# Reading a nanobody's interface with a bacterial glutaredoxin domain-containing protein

The surface this nanobody covers lies mostly along the C-terminal helix of its target, a bacterial glutaredoxin domain-containing protein, and extends onto a neighbouring strand and loops. It mixes hydrophobic side chains with charged ones.

Target sequence: MDYLVFTLPGCAKCDKIKDLLKARGFQAVEYDVSTKEGRNKIREYIKMLRRDSSGSVIIPTLIIEDNGQATAVLNSAEELDLWLKSRV

Starting nanobody: QVQLVESGGGLVQAGGSLRLSCAASGFTFSNGIFGWYRQAPGKQRELVAAIGRRGRTSYADFVEGRFTISRGNAKNTVYLQMNSLSVEDTAVYYCATLILYPSPGTSFYWGQGTQVTVSS

Structure prediction before any mutation:
């Protein structure tokens, strides 16, 4: 399982999801979407991204991949907690 | 359109039981993992119980032994059997689903919530 987390600076929700990943011993690759590299990377997943009512991409976005295929797209620590407790 | 509709909440005396139901529609039910969450006034929403695609369950520490989550795949419905209720269990209970890829679009959905009130 590979974990890719897309974040913004100063984002409290981003910190919570990263803290949960770290506390559970998962290594995630972080992409800061305020940077060109981060924006280019998140575009690879454009068809999977969740958007708010204004049409903006929801941050954080955590993409979970199994052998290069996305299996989950999560936007909060609450969602990650459910994933971790029910994945078996 | 994905929908989760909770039912079965209400007023119950301490020590009593309730069974919550969550009817799911708008997606392939077998692709969803499900959780029951609760939110008491002035508190953060917290996960109560979770059930995976193969039916494996897990529970928050405060619930162990009193509540049982289950899924009726033929009815596209998730249940929470709540026994030995106490005043501390008073909250709005929410069903939630995480729809696993390759399902289209948004992956996580909430129900509207159902009120559970436990009187002493």
């Amino acid at each position: 399982m590979d974990y890719l987390v897309f974040t913004l600076p100063g984002c409290a929700k981003c910190d919570k999801i990263k803290d949960l990943l770290k506390a559970r011993g998962f290594q995630a690759v972080e992409y800061d979407v305020s940077t060109k590299e981060g924006r280019n990377k998140i575009r690879e997943y454009i068809k999977m991204l969740r958007r708010d009512s204004s049409g903006s991409v929801i941050i954080p976005t955590l993409i979970i991949e199994d052998n290069g295929q996305a299996t989950a797209v999560l936007n909060s620590a609450e969602e990650l907690d459910l994933w971790l407790k029910s994945r078996v | 359109q994905v929908q989760l509709v909770e039912s079965g909440g209400g007023l119950v005396q301490a020590g009593g039981s309730l069974r919550l139901s969550c009817a799911a529609s708008g997606f392939t039910f077998s692709n969803g993992i499900f959780g029951w969450y609760r939110q008491a006034p002035g508190k953060q929403r917290e996960l109560v119980a979770a059930i995976g695609r193969r039916g494996r369950t897990s529970y928050a520490d405060f619930v162990e032994g009193r509540f049982t989550i289950s899924r009726g795949n033929a009815k596209n419905t998730v249940y929470l059997q709540m026994n030995s209720l106490s005043v501390e269990d008073t909250a709005v209970y929410y069903c939630a689903t995480l729809i696993l890829y390759p399902s289209p679009g948004t992956s996580f959905y909430w129900g509207q919530g159902t009120q559970v009130t436990v009187s002493s």

All structures and binding effects described here are computed predictions, not laboratory measurements. Residues are numbered sequentially along each chain, without an antibody numbering scheme.

At the outset, binder I33, L98, L100 and F108 lie over a hydrophobic patch formed by target L74, L82 and W83, while the binder's framework and CDR2 also meet the helix. Each variant makes one swap in the current lead, meaning the best design so far, and is compared with it.

## G to T at position 52

Q: Binder G52, in CDR2, just grazes target S86. How does threonine fare here?

A: The variant ranks worse. It has no reliable pose, so the cause is uncertain, but a branched side chain may not fit so near the helix.

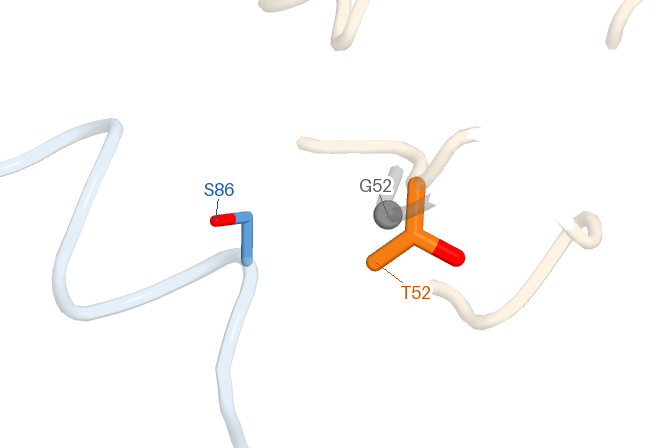
G to T at position 52 beside target S86, with the old residue in gray, the new in orange and the target in blue. These views use one predicted model apiece and draw its polar contacts as dashes; the text counts only contacts that most of the models share.

## A to H at position 50

Q: In CDR2, binder A50 rests against target K85. What happens when its methyl group gains an imidazole ring?

A: Predicted binding is weaker, and the nanobody cannot be placed with confidence. Histidine plausibly needs more room than the helix leaves.

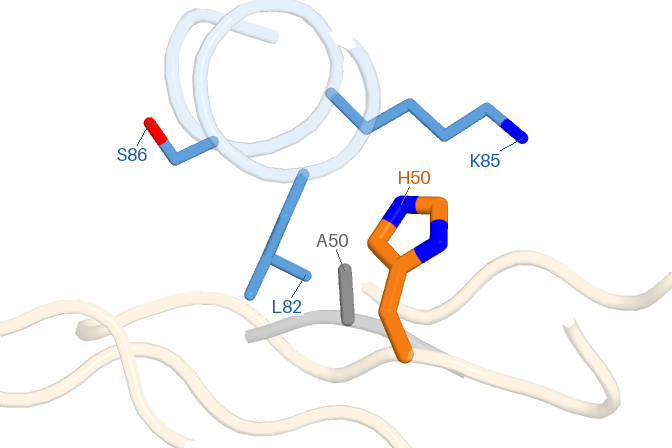
A to H at position 50, with target L82, K85 and S86.

## F to E at position 108

Q: Binder F108, in CDR3, lies against target E79 and L82. What does glutamate do in its place?

A: It lowers predicted affinity. No dependable pose emerges, but the swap removes an aromatic surface and would put a negative charge near target E79, and either could be costly.

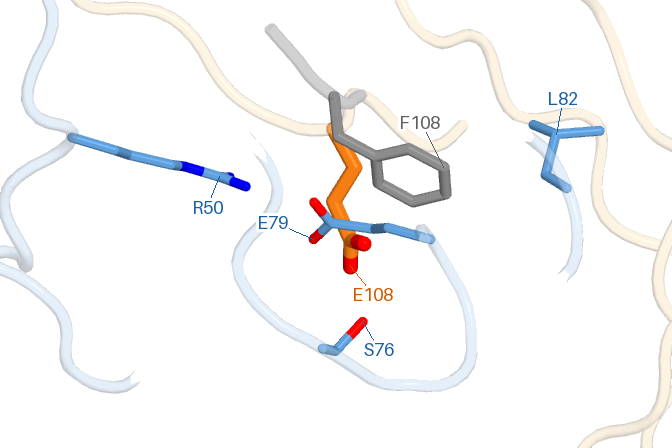
F to E at position 108, laid onto the earlier pose, with target R50, S76, E79 and L82.

## Y to V at position 101

Q: Binder Y101, in CDR3, makes no lasting contact with the target. How does valine compare?

A: The ranking is about the same, and the swap is not kept. Valine makes no lasting contact either, suggesting that this side chain contributes little to the interface.

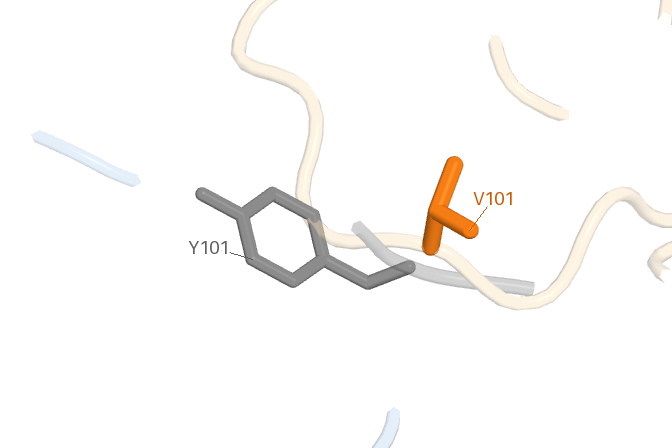
Y to V at position 101, with the old binder laid onto the new pose and no target residue close enough to draw.

## P to G at position 104

Q: Binder P104, also in CDR3, has no consistent target partner. What follows when it becomes glycine?

A: Predicted binding is far stronger, and this variant becomes the current lead. G104 brushes target M48, A70, T71 and A72, while binder T106 gains packing against target A72. Proline restricts the backbone and glycine frees it, so the loop can probably now settle along the target's strand.

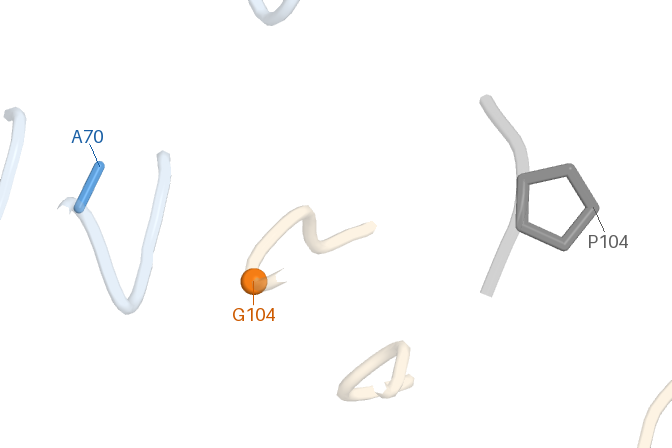
P to G at position 104 near target A70, with the old binder laid onto the new pose.

## T to H at position 106

Q: Binder T106, in CDR3, sits against target A72 and hydrogen bonds to target R50 and the backbone of target V73. How does histidine perform?

A: It ranks far worse. H106 only skims target R50, and binder R45 loses its salt bridge to target E78, although binder F108 gains contact with target L82. The ring probably cannot reproduce the geometry of threonine's hydrogen bonds.

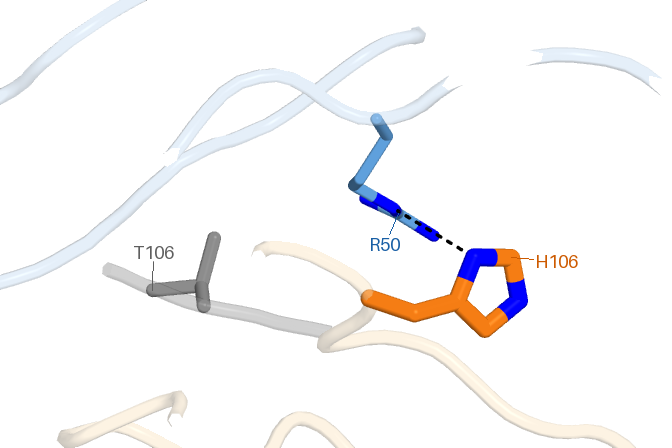
T to H at position 106 near target R50, with the old binder laid onto the new pose.

## S to D at position 107

Q: Binder S107, in CDR3, lightly touches the positively charged target R50. What is the effect of aspartate?

A: Predicted affinity is essentially unchanged, so serine stays. D107 touches target R50 just as lightly, and the salt bridge from binder R45 to target E78 is lost. Placing opposite charges near each other does not ensure that they pair.

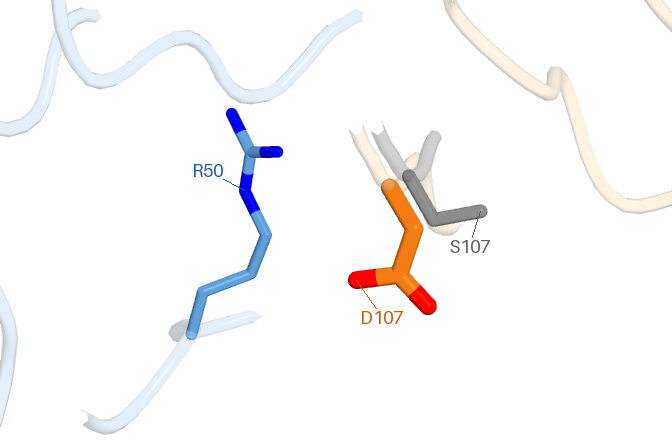
S to D at position 107, with target R50.

## I to Y at position 33

Q: In CDR1, binder I33 nestles against target L82 and S86. How does tyrosine change the picture?

A: Predicted binding is much weaker, with no trustworthy pose. A long, rigid ring with a polar tip may fit poorly where compact isoleucine meets the helix.

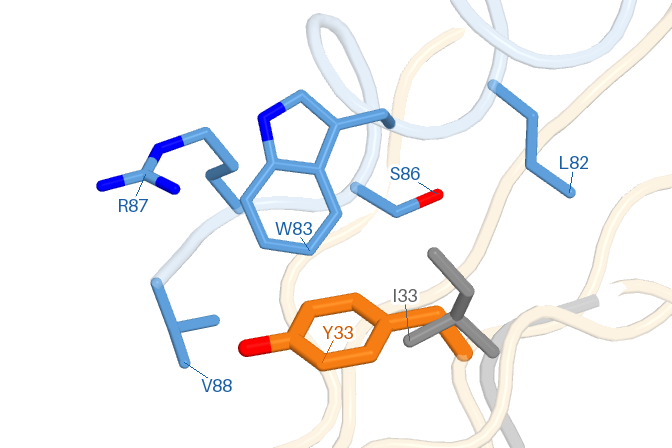
I to Y at position 33, with target L82, W83, S86, R87 and V88.

## A to L at position 50

Q: Binder A50 contacts target K85. What comes of putting leucine there?

A: The variant ranks worse. L50 reaches target D81, L82 and K85, and binder L47 loses its contacts with those same residues. Binder I33 gains packing on target K85, and new hydrogen bonds link binder Y37 to target D81 and the binder's T57 backbone to target K85. Leucine seems to displace a useful neighbour, which, like the histidine result, points to limited space.

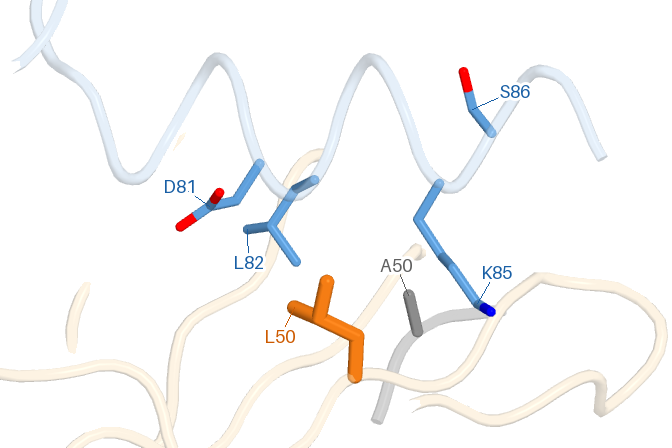
A to L at position 50, with target D81, L82, K85 and S86.

## F to M at position 108

Q: In the current lead, binder F108 leans on target E79. How does methionine, another hydrophobic residue, compare?

A: Predicted affinity is far lower. M108 still meets target E79, so the contacts do not explain the drop. Since glutamate also ranks worse, the flat aromatic ring itself may matter.

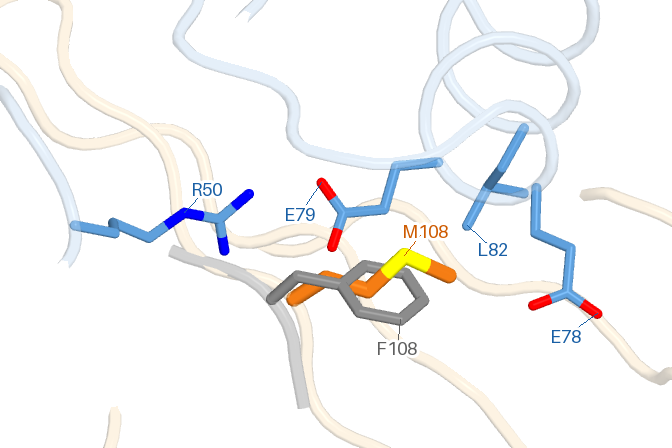
F to M at position 108, with target R50, E78, E79 and L82.

## T to V at position 106

Q: Binder T106 engages target R50, A72 and V73. What happens with valine, which has a methyl in place of the hydroxyl?

A: This variant ranks far worse and yields no convincing pose. Because the two side chains are so alike in shape, the hydroxyl's hydrogen bonds are the likely loss.

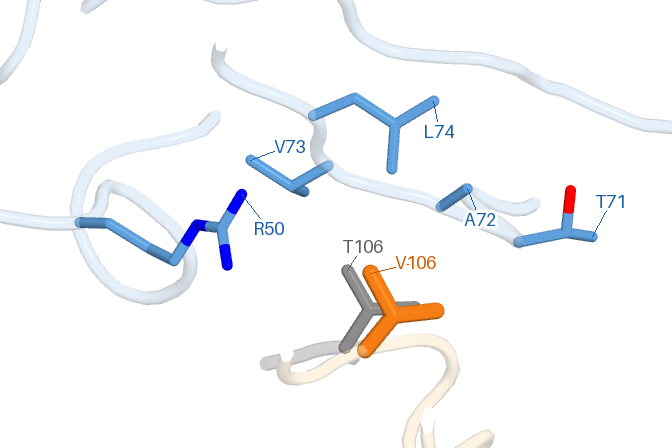
T to V at position 106, with target R50, T71, A72, V73 and L74.

## T to F at position 106

Q: Binder T106 links target R50 with the target's strand at A72 and V73. What does phenylalanine do there?

A: It makes predicted binding far weaker, and the binding geometry is left uncertain. Phenylalanine lacks the hydroxyl and may also crowd the strand.

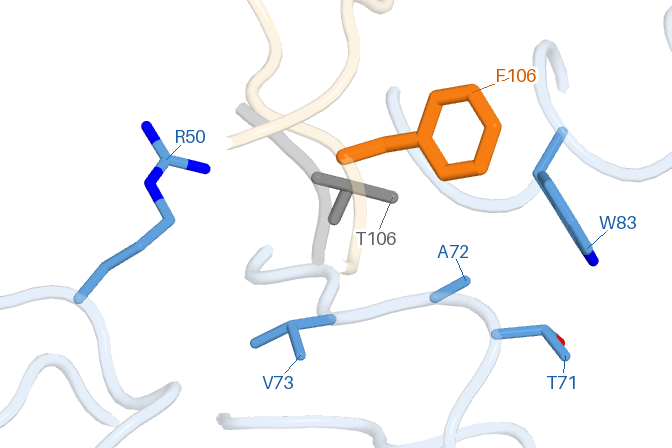
T to F at position 106, with target R50, T71, A72, V73 and W83.

## R to K at position 54

Q: Binder R54, in CDR2, makes glancing contact with target V88. Where does lysine rank?

A: It comes out roughly level with the current lead and is not carried forward. K54 keeps the glancing contact, and the backbone of binder T106 gains a hydrogen bond to target R50. This peripheral site appears to accept either long, positive side chain.

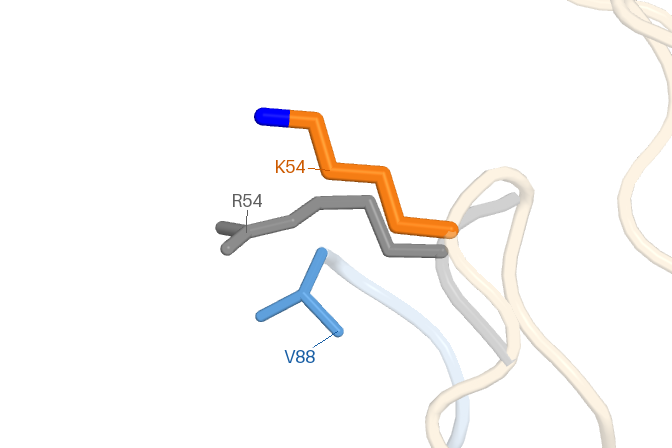
R to K at position 54, with target V88.

## I to W at position 33

Q: Binder I33 covers target L82 and S86. What results from tryptophan's broader surface?

A: Predicted affinity is much lower, and no pose is well supported. Together with tyrosine, this suggests that large aromatic rings do not fit against this part of the helix.

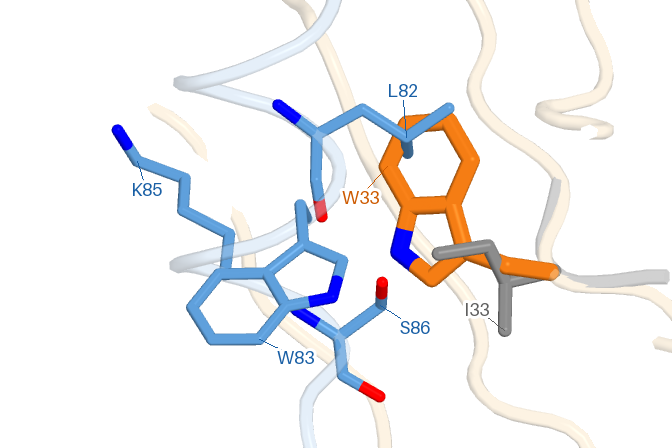
I to W at position 33, laid onto the earlier pose, with target L82, W83, K85 and S86.

## S to N at position 103

Q: Binder S103, in CDR3, has no persistent contact with the target. How does asparagine fare?

A: It ranks better and joins G104 in the current lead. N103 lightly touches target M48 and A70. Binder G104 gains a backbone-to-backbone hydrogen bond with target A72, and the backbone of binder T106 gains one to target R50. The benefit probably comes from seating the loop so that its backbone can pair with the target.

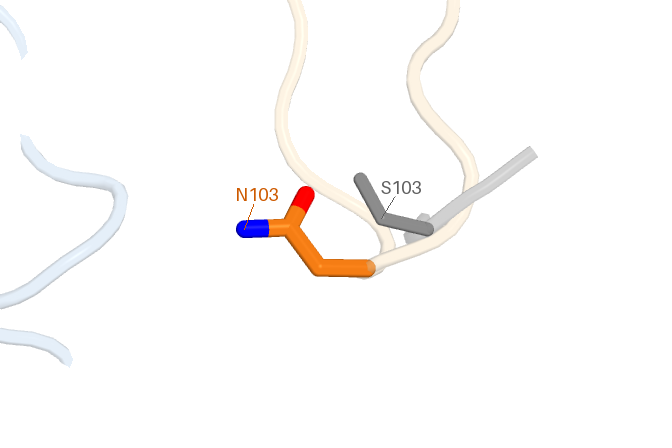
S to N at position 103, with no target residue close enough to draw.

## S to Y at position 107

Q: Binder S107 is only just in reach of target R50. What does tyrosine change?

A: Predicted binding becomes far weaker. Y107 still only grazes target R50. Binder F108 gains contact with target L82, but binder G104 loses its hydrogen bond to target A72, binder R45 its salt bridge to target E78, and binder S58 its packing against target K85. As the smaller aspartate is tolerated, tyrosine's bulk may be shifting the nanobody.

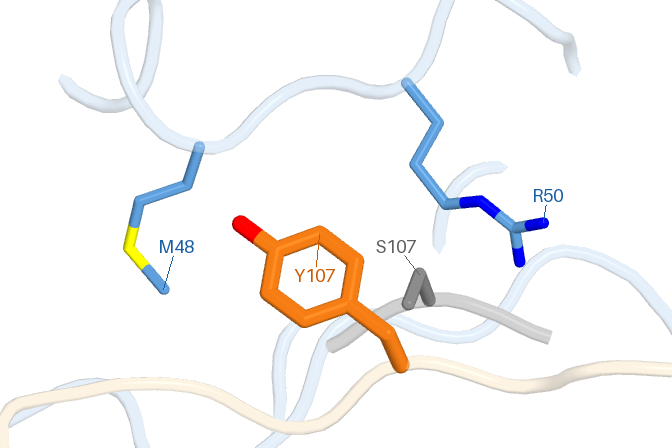
S to Y at position 107, with target M48 and R50.

## T to I at position 106

Q: Binder T106 now hydrogen bonds to target R50 through both backbone and side chain, and still engages target A72 and V73. How does isoleucine compare?

A: It ranks far worse, with no credible placement. Isoleucine shares threonine's branching but, like histidine, valine and phenylalanine, has no hydroxyl, which again looks like the deciding feature.

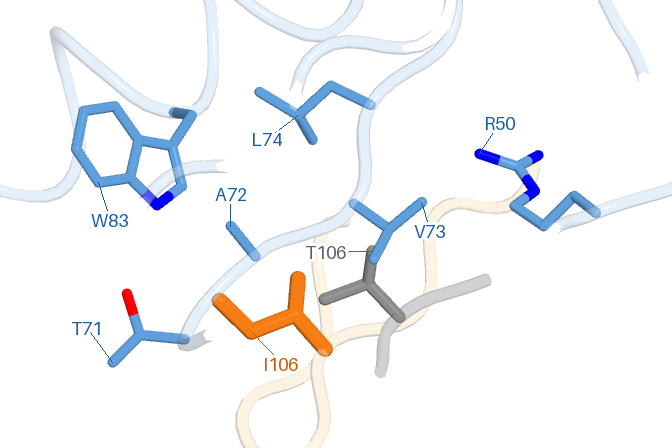
T to I at position 106, with target R50, T71, A72, V73, L74 and W83.

## L to K at position 98

Q: Binder L98, in CDR3, presses against target L74 and W83. What is the effect of lysine?

A: Predicted affinity is far lower. The pose is uncertain, but burying a charged amine against these hydrophobic residues would probably cost its favorable interactions with water.

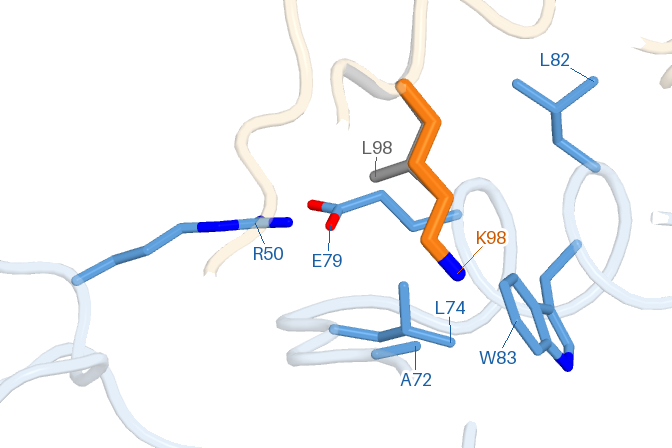
L to K at position 98, laid onto the earlier pose, with target residues including L74, L82 and W83.

## S to G at position 58

Q: In CDR2, binder S58 lies against target K85. What happens when glycine removes the side chain?

A: Predicted binding is stronger, and the swap is kept. G58 only brushes target K85, while binder A50 gains contact with target S86 and binder L98 loses contact with target W83. CDR2 may sit more comfortably on the helix, though these mixed changes do not fully explain the gain.

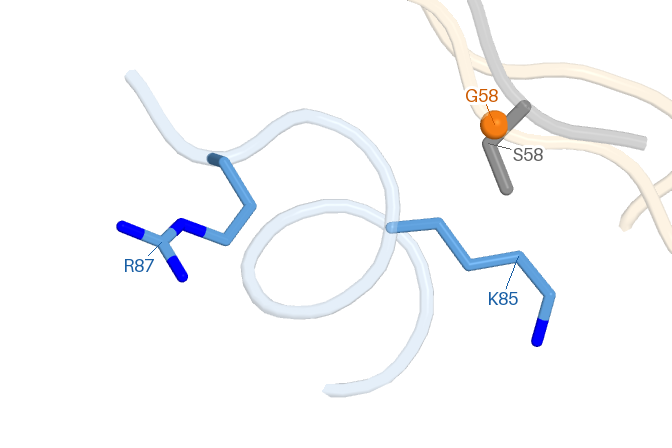
S to G at position 58, with target K85 and R87.

## S to G at 58, S to N at 103 and P to G at 104 together

The best design overall carries these three swaps. It ranks far better than the start, and its interface is predicted with confidence.

Final nanobody: QVQLVESGGGLVQAGGSLRLSCAASGFTFSNGIFGWYRQAPGKQRELVAAIGRRGRTGYADFVEGRFTISRGNAKNTVYLQMNSLSVEDTAVYYCATLILYPNGGTSFYWGQGTQVTVSS

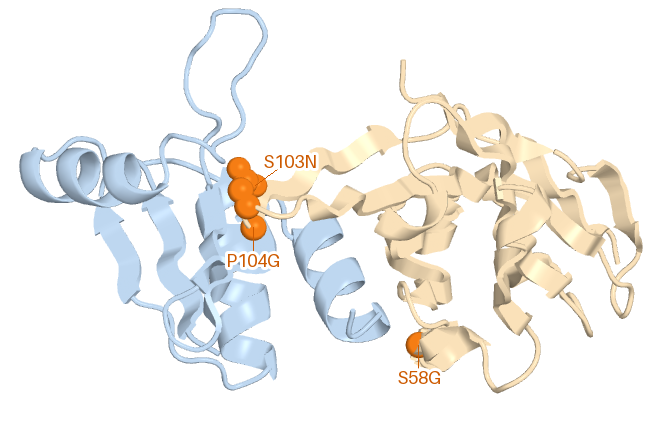
The whole final complex, with the target in pale blue, the binder in pale orange and the side chains that differ from the start as orange spheres.

## What this target wants from a binder

Over the target's hydrophobic patch, the predictions favor aliphatic side chains: binder I33 on target L82, W83, S86 and V88, binder L98 on target L74, and binder L100 on target W83. Against target E79, they favor the aromatic binder F108. In the binder's framework, Y37, R45 and W110 gather around target E78, and L47 lies along the helix, although these positions, like position 100, are not varied here.

Along the target's strand, the predictions favor a CDR3 with N103, G104 and T106, apparently combining backbone freedom with a small hydroxyl that hydrogen bonds to target R50 and the V73 backbone. In the binder's CDR2, they favor the small A50, G52 and G58. Binder positions 54 and 101 tolerate the swaps tried, and position 107 accepts aspartate.

For higher predicted affinity, avoid larger residues at binder positions 50 and 52, big rings at 33 and 107, lysine at 98, proline at 104, and the loss of either the hydroxyl at 106 or the ring at 108.